User: The target is a Toprim domain-containing protein from Archaea.

Target sequence: MHYQEQGAWTRFGGIPVVVEGTRDERTLRALGFTGPIEKVNRGWDRPRLIAYLHSEYCSRPTPDRSPSVILLMDWDRTGGRIQSSIRERLMAMDCPVDEDLRNVLLRTMKPEGRTVESLWLMPHLLIH

Starting minibinder sequence: MKRGEEPSLGELIQFLLLFKEASKQAEENPEAEREYDEFFDEFEKKAPNMSNEEKGEMIKKFLEKQ

A model of the two together, with the target as the first chain:
């Protein structure tokens, strides 16, 4: 998977993004995302949420392996558990998910001690 | 209202990481949460007219004050 200089939303437009909560949703909107956003934290238990996501976005098989949703939970430990739970359940229902953006975010913070200050200098480095 | 400049993938990653750090600091106490909410409301209002460089500078300045 190659991350290029093209516009981020041109790449991801039209595919729903699943985030944890309202703060995440507002952040994506403020950064210009106009596609569907679904929140994990909506007062539903996990089985109801999974059934809803499948019904709304995964109603047909994907023989071309195109993702039906983008999963973007927080890249902390709690977010990772939520991410894995949703990935496993949707994949078991033949609903392909995209995790590439989250994986890049994780890898970017992977070097221990990397600080927010170093991130201000590195947008061009993240493209590699 | 104008739409803001679309970020590149690299810029998006940078912004998401910076907003996550700011949001994490906001969880420390109610005053930090209020400061973040005020910052975010201003960012949200200005974003349609900011370049991506300006967006980065605004987030950076907020984090430096924390």
């Amino acid at each position: 998977m190659h991350y290029q200089e093209q516009g981020a939303w041109t790449r991801f437009g039209g595919i729903p993004v699943v985030v944890e909560g309202t703060r995440d949703e507002r952040t994506l909107r403020a950064l210009g995302f106009t596609g569907p956003i679904e929140k994990v934290n909506r007062g539903w238990d996990r089985p109801r949420l999974i059934a809803y996501l499948h019904s709304e976005y995964c109603s047909r098989p994907t023989p071309d392996r195109s993702p039906s949703v983008i999963l973007l939970m927080d890249w902390d430990r709690t977010g990772g558990r939520i991410q894995s739970s949703i990935r496993e359940r949707l994949m078991a229902m033949d609903c392909p998910v995209d995790e590439d953006l989250r994986n890049v975010l994780l890898r970017t913070m992977k070097p221990e001690g990397r600080t927010v200050e170093s991130l201000w200098l590195m947008p061009h480095l993240l493209i590699h | 209202m104008k739409r803001g400049e679309e970020p590149s993938l690299g810029e998006l990653i940078q912004f998401l990481l910076l907003f996550k750090e700011a949001s994490k600091q906001a969880e420390e106490n109610p005053e930090a949460e209020r400061e973040y909410d005020e910052f975010f409301d201003e960012f949200e209002k200005k974003a349609p007219n900011m370049s991506n460089e300006e967006k980065g500078e605004m987030i950076k300045k907020f984090l430096e004050k924390q």

Model: All the structures and binding effects here are computed estimates, which only experiments could confirm.

User: True or false: the binder mutations L9Q, Y36N and F40Q would boost affinity for the target.

Model: False; predicted affinity falls sharply. In the starting design, binder Y36 lies against target R23 and F40 against target R26, T27 and A30, while L9 makes only glancing contact. The mutant cannot be placed reliably, so its contacts are unknown. Trading two aromatic rings for small amides plausibly removes useful surface. The starting design remains the reference.

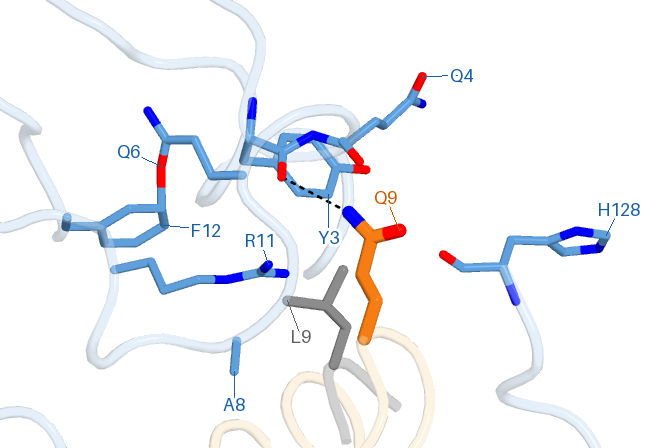
Binder L9Q near target Q6, A8 and R11, with the old side chain gray, the new one orange and target residues blue. The close-ups each come from a single predicted structure, whose polar contacts are dashed; the discussion ignores those that don't recur across predictions.

User: Do E6P and I13V strengthen or weaken the complex?

Model: They strengthen it in the prediction, and this design becomes the reference. Binder E6 hydrogen-bonds to target A8, W9 and T10, whereas P6 simply rests against target G7. On the binder's first helix, V13 keeps the contacts of I13 with target V104 and L105 and adds T108 and I127. Proline may stiffen the loop and valine may fit more snugly, but their effects cannot be separated.

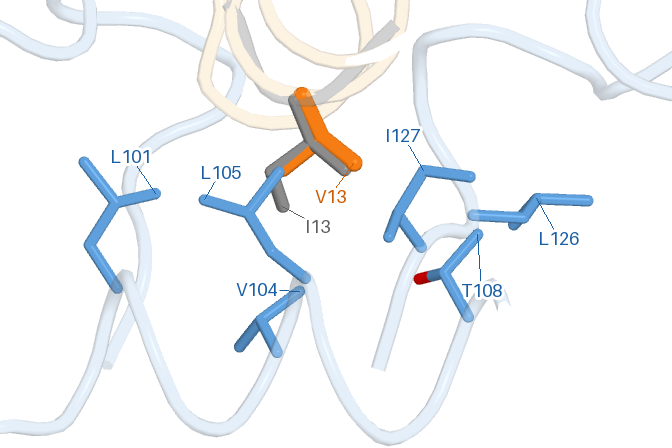
I13V beside target V104, L105, T108 and I127.

User: With L17Q, E27D and F40M, would the binder hold the target more firmly?

Model: Yes, more firmly, as modelled. Binder L17 sits among target W75, L105, T108, M109 and L119. Q17 stays against W75, L105 and M109 and adds hydrogen bonds to W75 and the L105 backbone. Binder D27 forms a salt bridge with target R23, where E27 had no stable partner. M40 keeps only target R26 from the contacts of F40. The new polar pairings may explain the gain, though no mutation is isolated. All three carry forward into the new reference.

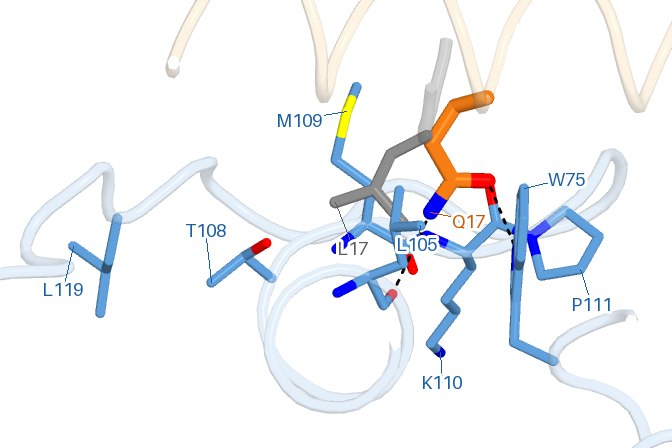
L17Q among target W75, L105 and M109.

User: G10M with F15V: good idea or bad idea for binding?

Model: Bad idea; predicted binding drops steeply. Binder M10 reaches target V104 and L119, where glycine had no lasting contact, and V15 touches target L31 as F15 does. However, the binder moves, losing the backbone hydrogen bond between its P7 and target A8. Added bulk at 10 or lost bulk at 15 could reseat the helix.

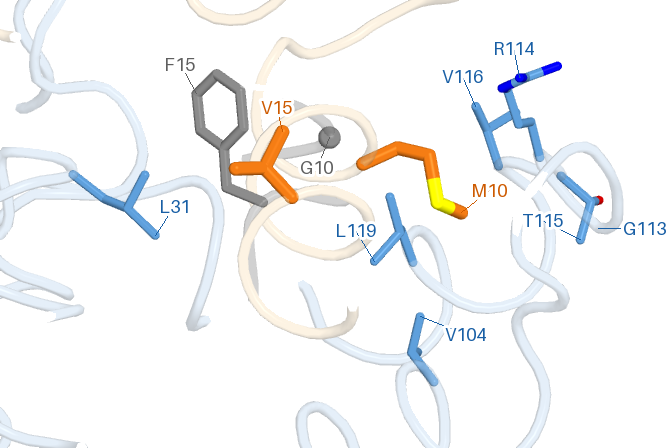
G10M and F15V with target L31, V104 and L119.

User: True or false: V13L, L16A and Q17L would raise affinity.

Model: False; computed affinity is much lower. Binder L16 nestles against target L101 and L105, but A16 only grazes target L31. L13 moves from target V104 to L101 and L105, and L17 touches target W75 and L119 without glutamine's hydrogen bonds. The binder settles differently, perhaps because alanine leaves a hydrophobic gap.

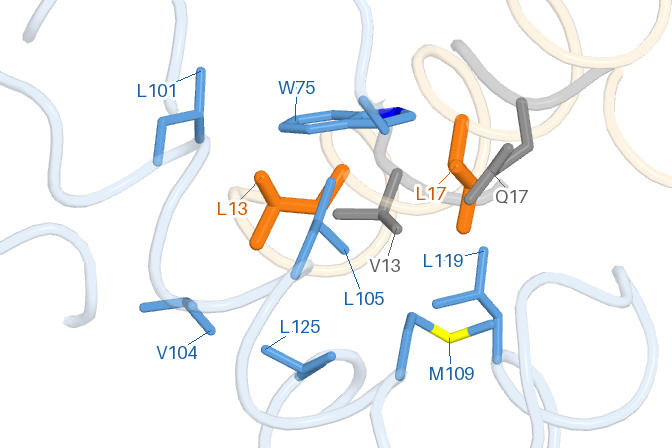
Q17L and V13L near target W75, L101, L105 and L119.

User: Do L9P, L12R and F15L strengthen or weaken the complex?

Model: They weaken it greatly in the model. In the reference, binder L9 meets target A8, M122, L125 and L126, and binder L12 meets target A8, W9 and F12. With the binder displaced, P9 lies by target L119, W120 and L126, R12 keeps W9 and hydrogen-bonds to the target L125 backbone, and L15 still touches target L31. A charge probably suits this oily patch poorly.

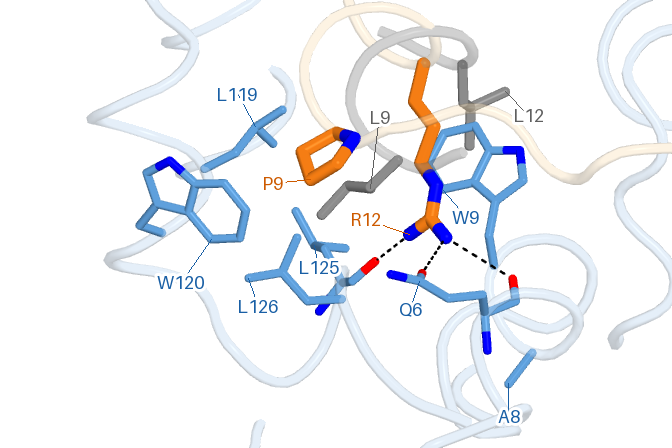
L12R and L9P near target W9, L125 and L126.

User: Would D37E and E44K give a firmer hold?

Model: No, the predicted hold is far weaker. Binder D37 and E44, on the second helix, both form salt bridges with target R26. E37 hardly reaches it, K44 finds no stable partner, and the binder changes position. Placing a positive charge near an arginine is a likely cost.

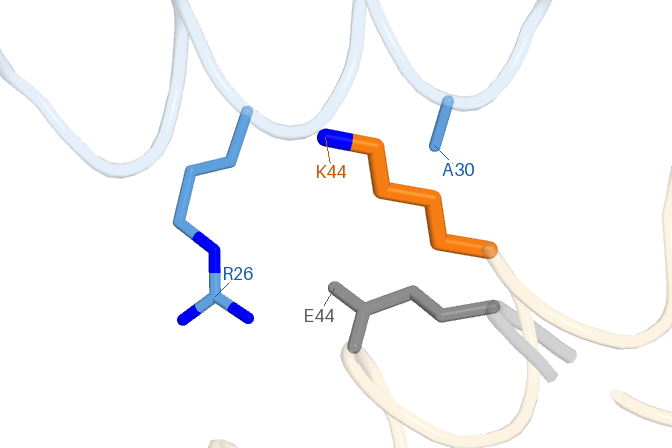
E44K beside target R26 and A30.

User: F15V, A26R and D41Y: good idea or bad idea?

Model: Bad idea; expected binding falls a long way, and no dependable complex emerges. In the reference, binder F15 touches target L31, A26 is near target R23, and D41 pairs with target R26. The mutations shrink a hydrophobic side chain, put arginine near arginine and remove an acid, any of which could hurt.

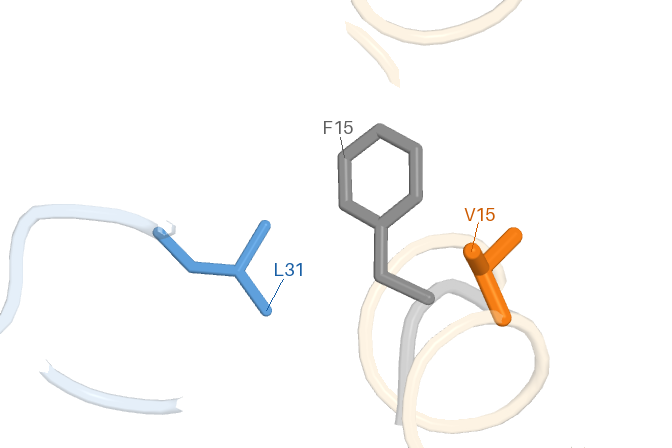
F15V by target L31, with the variant overlaid on the earlier design's pose.

User: True or false: L9N and E21R would boost affinity.

Model: False; modelled affinity drops sharply. Binder N9 gives up leucine's contacts with target A8, M122, L125 and L126 and merely brushes target R11. Binder position 21 has no persistent contact before or after. That suggests the lost leucine is the main cost, although the charge reversal could contribute.

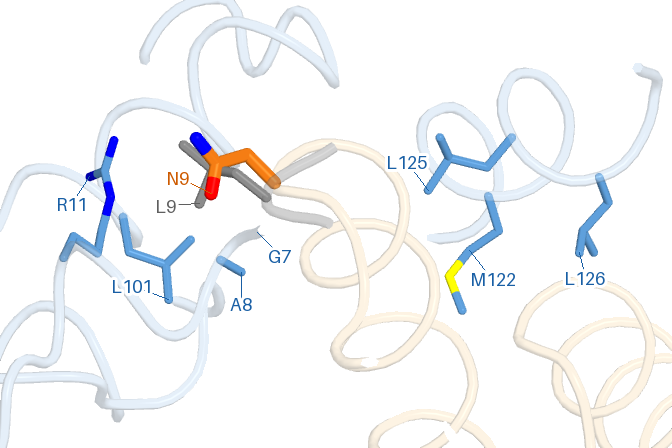
L9N near target A8, R11, M122, L125 and L126.

User: Do Q17V, Y36W and F43L strengthen or weaken the complex?

Model: They weaken it substantially, according to the prediction. Binder V17 touches target W75, M109 and L119 but cannot make glutamine's side-chain hydrogen bonds. W36 keeps target R23 and adds R26, and L43 keeps target A30. Elsewhere, binder L9 and L12 lose target A8 and F12, respectively. These modest changes do not fully explain so large a drop.

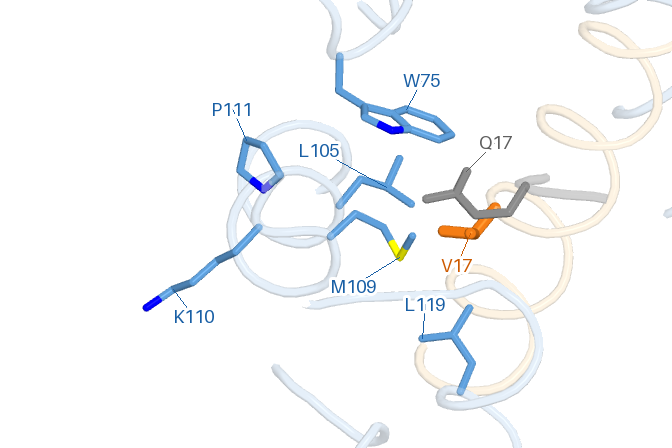
Q17V among target W75, M109 and L119.

User: With Q17F, A26K and D27A, would the binder grip more tightly?

Model: No, it is expected to grip far less tightly, and its placement is too uncertain to assign contacts. Phenylalanine may crowd the space that binder Q17 fills by target W75. A27 cannot replace the salt bridge from D27 to target R23, and K26 may repel that same arginine.

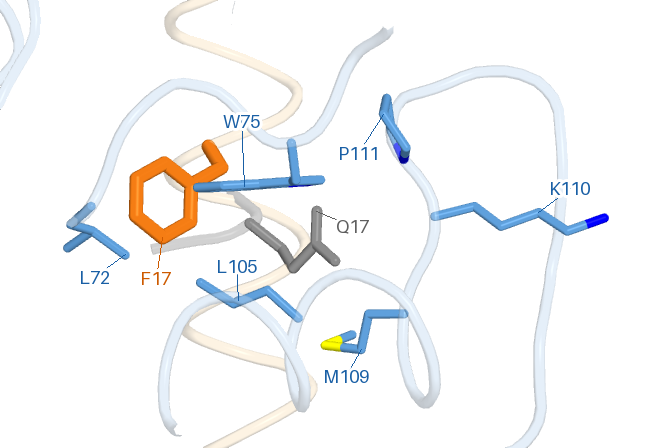
Q17F near target W75, L105 and M109, with the variant overlaid on the earlier design's pose.

User: V13L plus F43A: good idea or bad idea?

Model: Bad idea; predicted binding drops. Binder L13 leaves target V104 for W75, L105, T108 and M109, while A43 nearly loses the contact of F43 with target A30. The binder realigns, parting its L12 from target A8 and F12 and its L16 from target L105. Leucine's wider reach may come at its neighbors' expense.

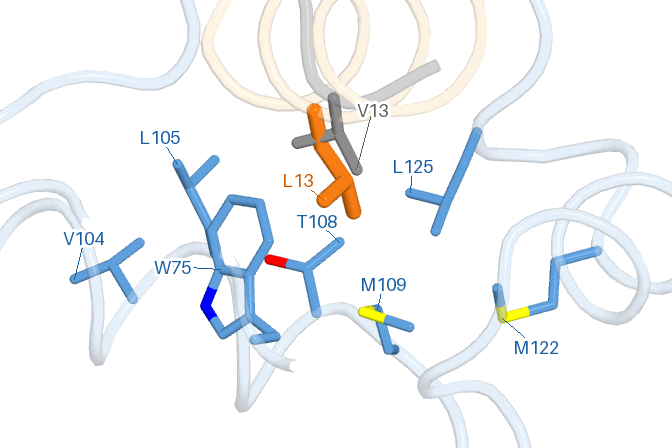
V13L near target W75, V104, L105, T108 and M109.

User: True or false: D27E and M40L would increase affinity.

Model: False; computed affinity goes down heavily. Binder E27 loses the salt bridge to target R23 and sits near target D76, a like charge. L40 touches target R26 as M40 does, but binder D37 switches from R26 to R23. The rearranged charges may matter, though which mutation drives the loss is unclear.

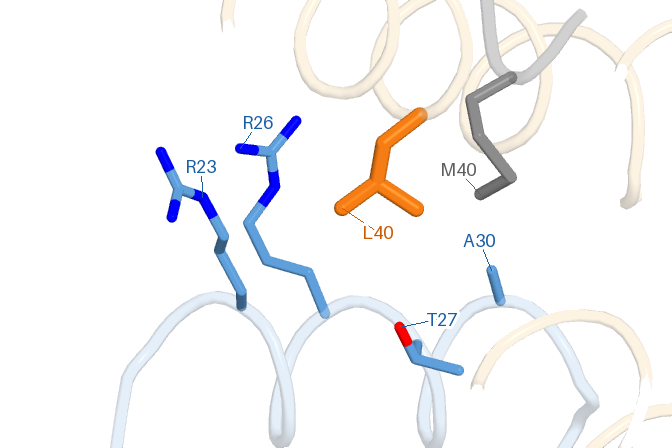
M40L near target R23, R26, T27 and A30.

User: Do Q17P and D37E strengthen or weaken the complex?

Model: They weaken it, as modelled. Binder P17 keeps target L105 and M109 but loses W75 and the hydrogen bonds, while E37 preserves the salt bridge to target R26. The binder shifts, and its P7 leaves target A8 for L31 and F33. Proline in mid-helix may distort the binding face.

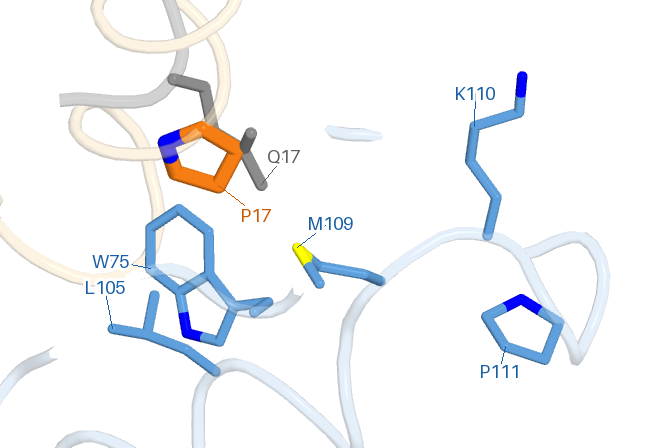
Q17P beside target W75, L105 and M109.

User: Would L9I, Q14Y and Y36Q make the binder hold on more firmly?

Model: No, much less firmly in the prediction. Binder I9 trades leucine's hydrophobic cluster for target F12, Y14 gains target P123 where glutamine had no regular partner, and Q36 scarcely meets target R23, which tyrosine lay against. The binder also slides. Side-chain shape at 9 may matter as well as hydrophobicity.

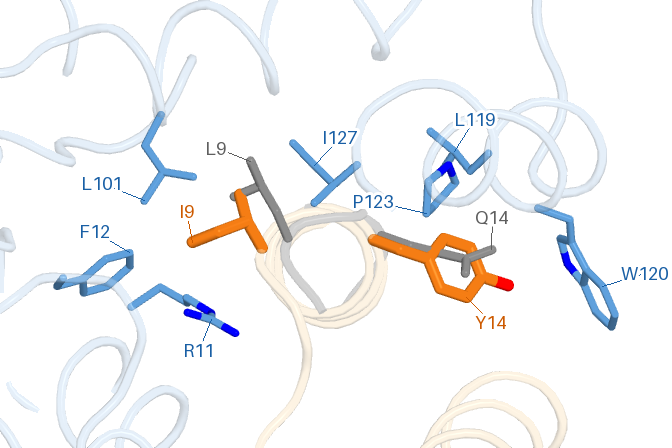
L9I and Q14Y near target F12 and P123, with the old binder overlaid on the new pose.

User: V13A, F15Y and E44R: good idea or bad idea?

Model: Bad idea; expected binding is far weaker. In a repositioned binder, A13 exchanges target V104 for L105, T108 and M109, and Y15 stays by target L31. R44 gives up the salt bridge to target R26 and lies against R29 and A30. As with E44K, reversing this charge is a plausible cause, but it is not tested alone.

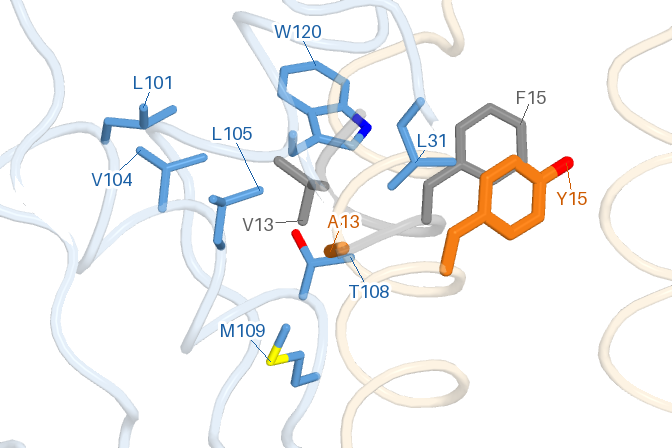
V13A and F15Y with target L31, V104, L105 and M109.

User: True or false: S8T, Q17L and D27E would boost affinity.

Model: False; predicted affinity stays about level, and the reference is unchanged. Binder T8, like serine, only skims the target. L17 replaces the hydrogen bonds with broader contact across target W75, L105, T108, M109 and L119, and E27 loses the salt bridge to target R23. Leucine's packing may offset the polar losses, so neither Q17 nor D27 looks indispensable.

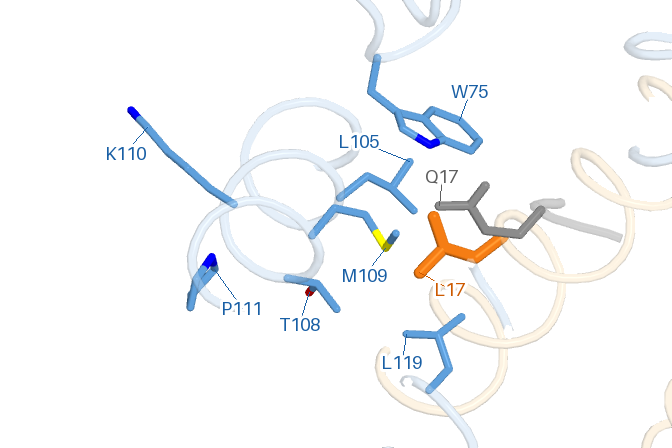
Q17L among target W75, L105, T108, M109 and L119.

User: Do S8E and A26M strengthen or weaken the complex?

Model: They weaken it severely in the model. Binder position 8 is only loosely near target G7 and A8, and position 26 near target R23, both before and after. The binder moves and its L12 loses target F12, but the contacts offer no clear reason for a loss this size.

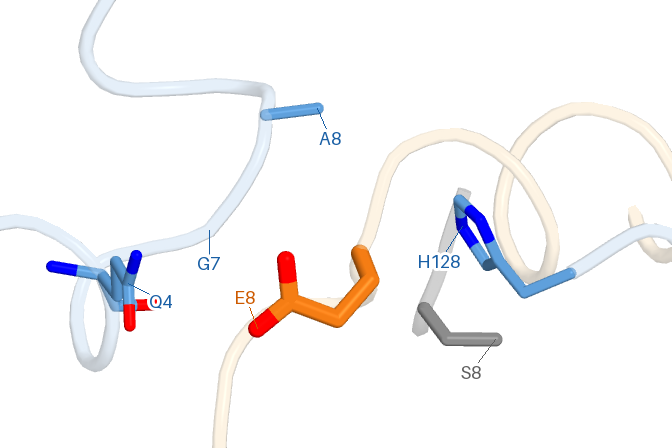
S8E near target Q4, G7, A8 and H128.

User: With F15I and A47Y, would the binder hold on more firmly?

Model: No, the computed hold is much looser. Binder I15 retains target L31, and Y47 presses against target A30, which alanine hardly reaches. Yet the binder is displaced, pulling its P6, P7 and L9 off target G7 and A8. Losing the ring at 15 or adding one at 47 may tilt the helices.

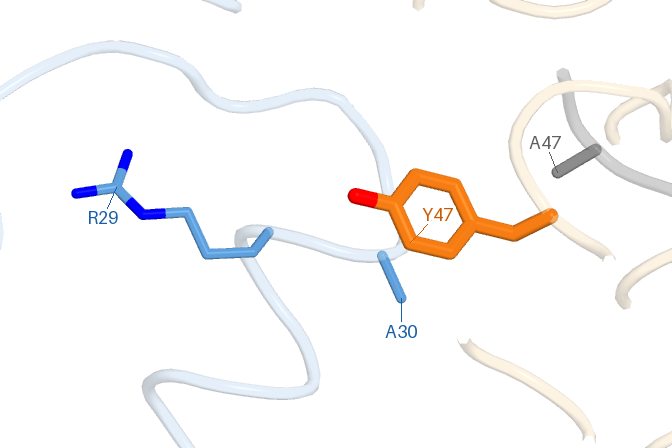
A47Y beside target R29 and A30.

User: Which design is best overall, and what does this target want from a binder?

Model: The best carries E6P, I13V, L17Q, E27D and F40M, and is predicted to bind far better than the starting design, with a confidently modelled interface.

Final sequence: MKRGEPPSLGELVQFLQLFKEASKQADENPEAEREYDEFMDEFEKKAPNMSNEEKGEMIKKFLEKQ

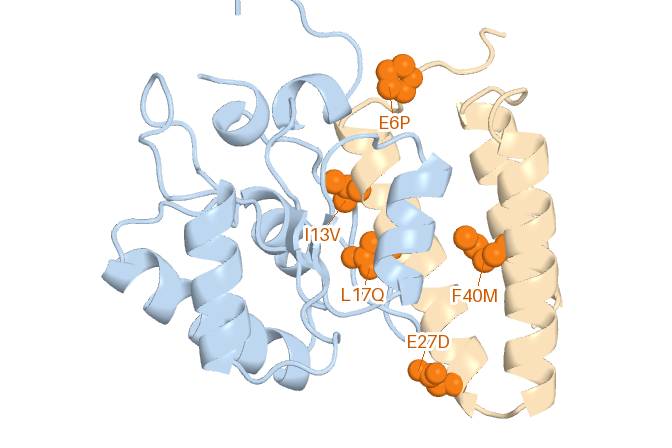
The whole final complex, with the target pale blue, the binder pale orange and side chains that differ from the start as orange spheres.

The predictions favor a hydrophobic face on the binder's first helix: leucines at 9, 12 and 16 against target A8, W9, F12, L101, L105, L125 and L126, valine at 13 by target V104, and phenylalanine at 15 by target L31. Glutamine or leucine suits position 17 beside target W75, and binder K20 pairs with target D24 and D74. The backbone hydrogen bond from binder P7 to target A8 is missing in many weaker designs.

Around the target's arginines, they favor acids: binder D27 and E33 for R23, and D37, D41 and E44 for R26. Binder Y36, M40 and F43 add packing against target R23, R26 and A30.

Because the mutations come in groups, single-position lessons remain inferences. The predictions argue against polar residues at binder 9 and 12, shrinking 16, replacing F15, proline at 17, and positive charges at 26 or 44.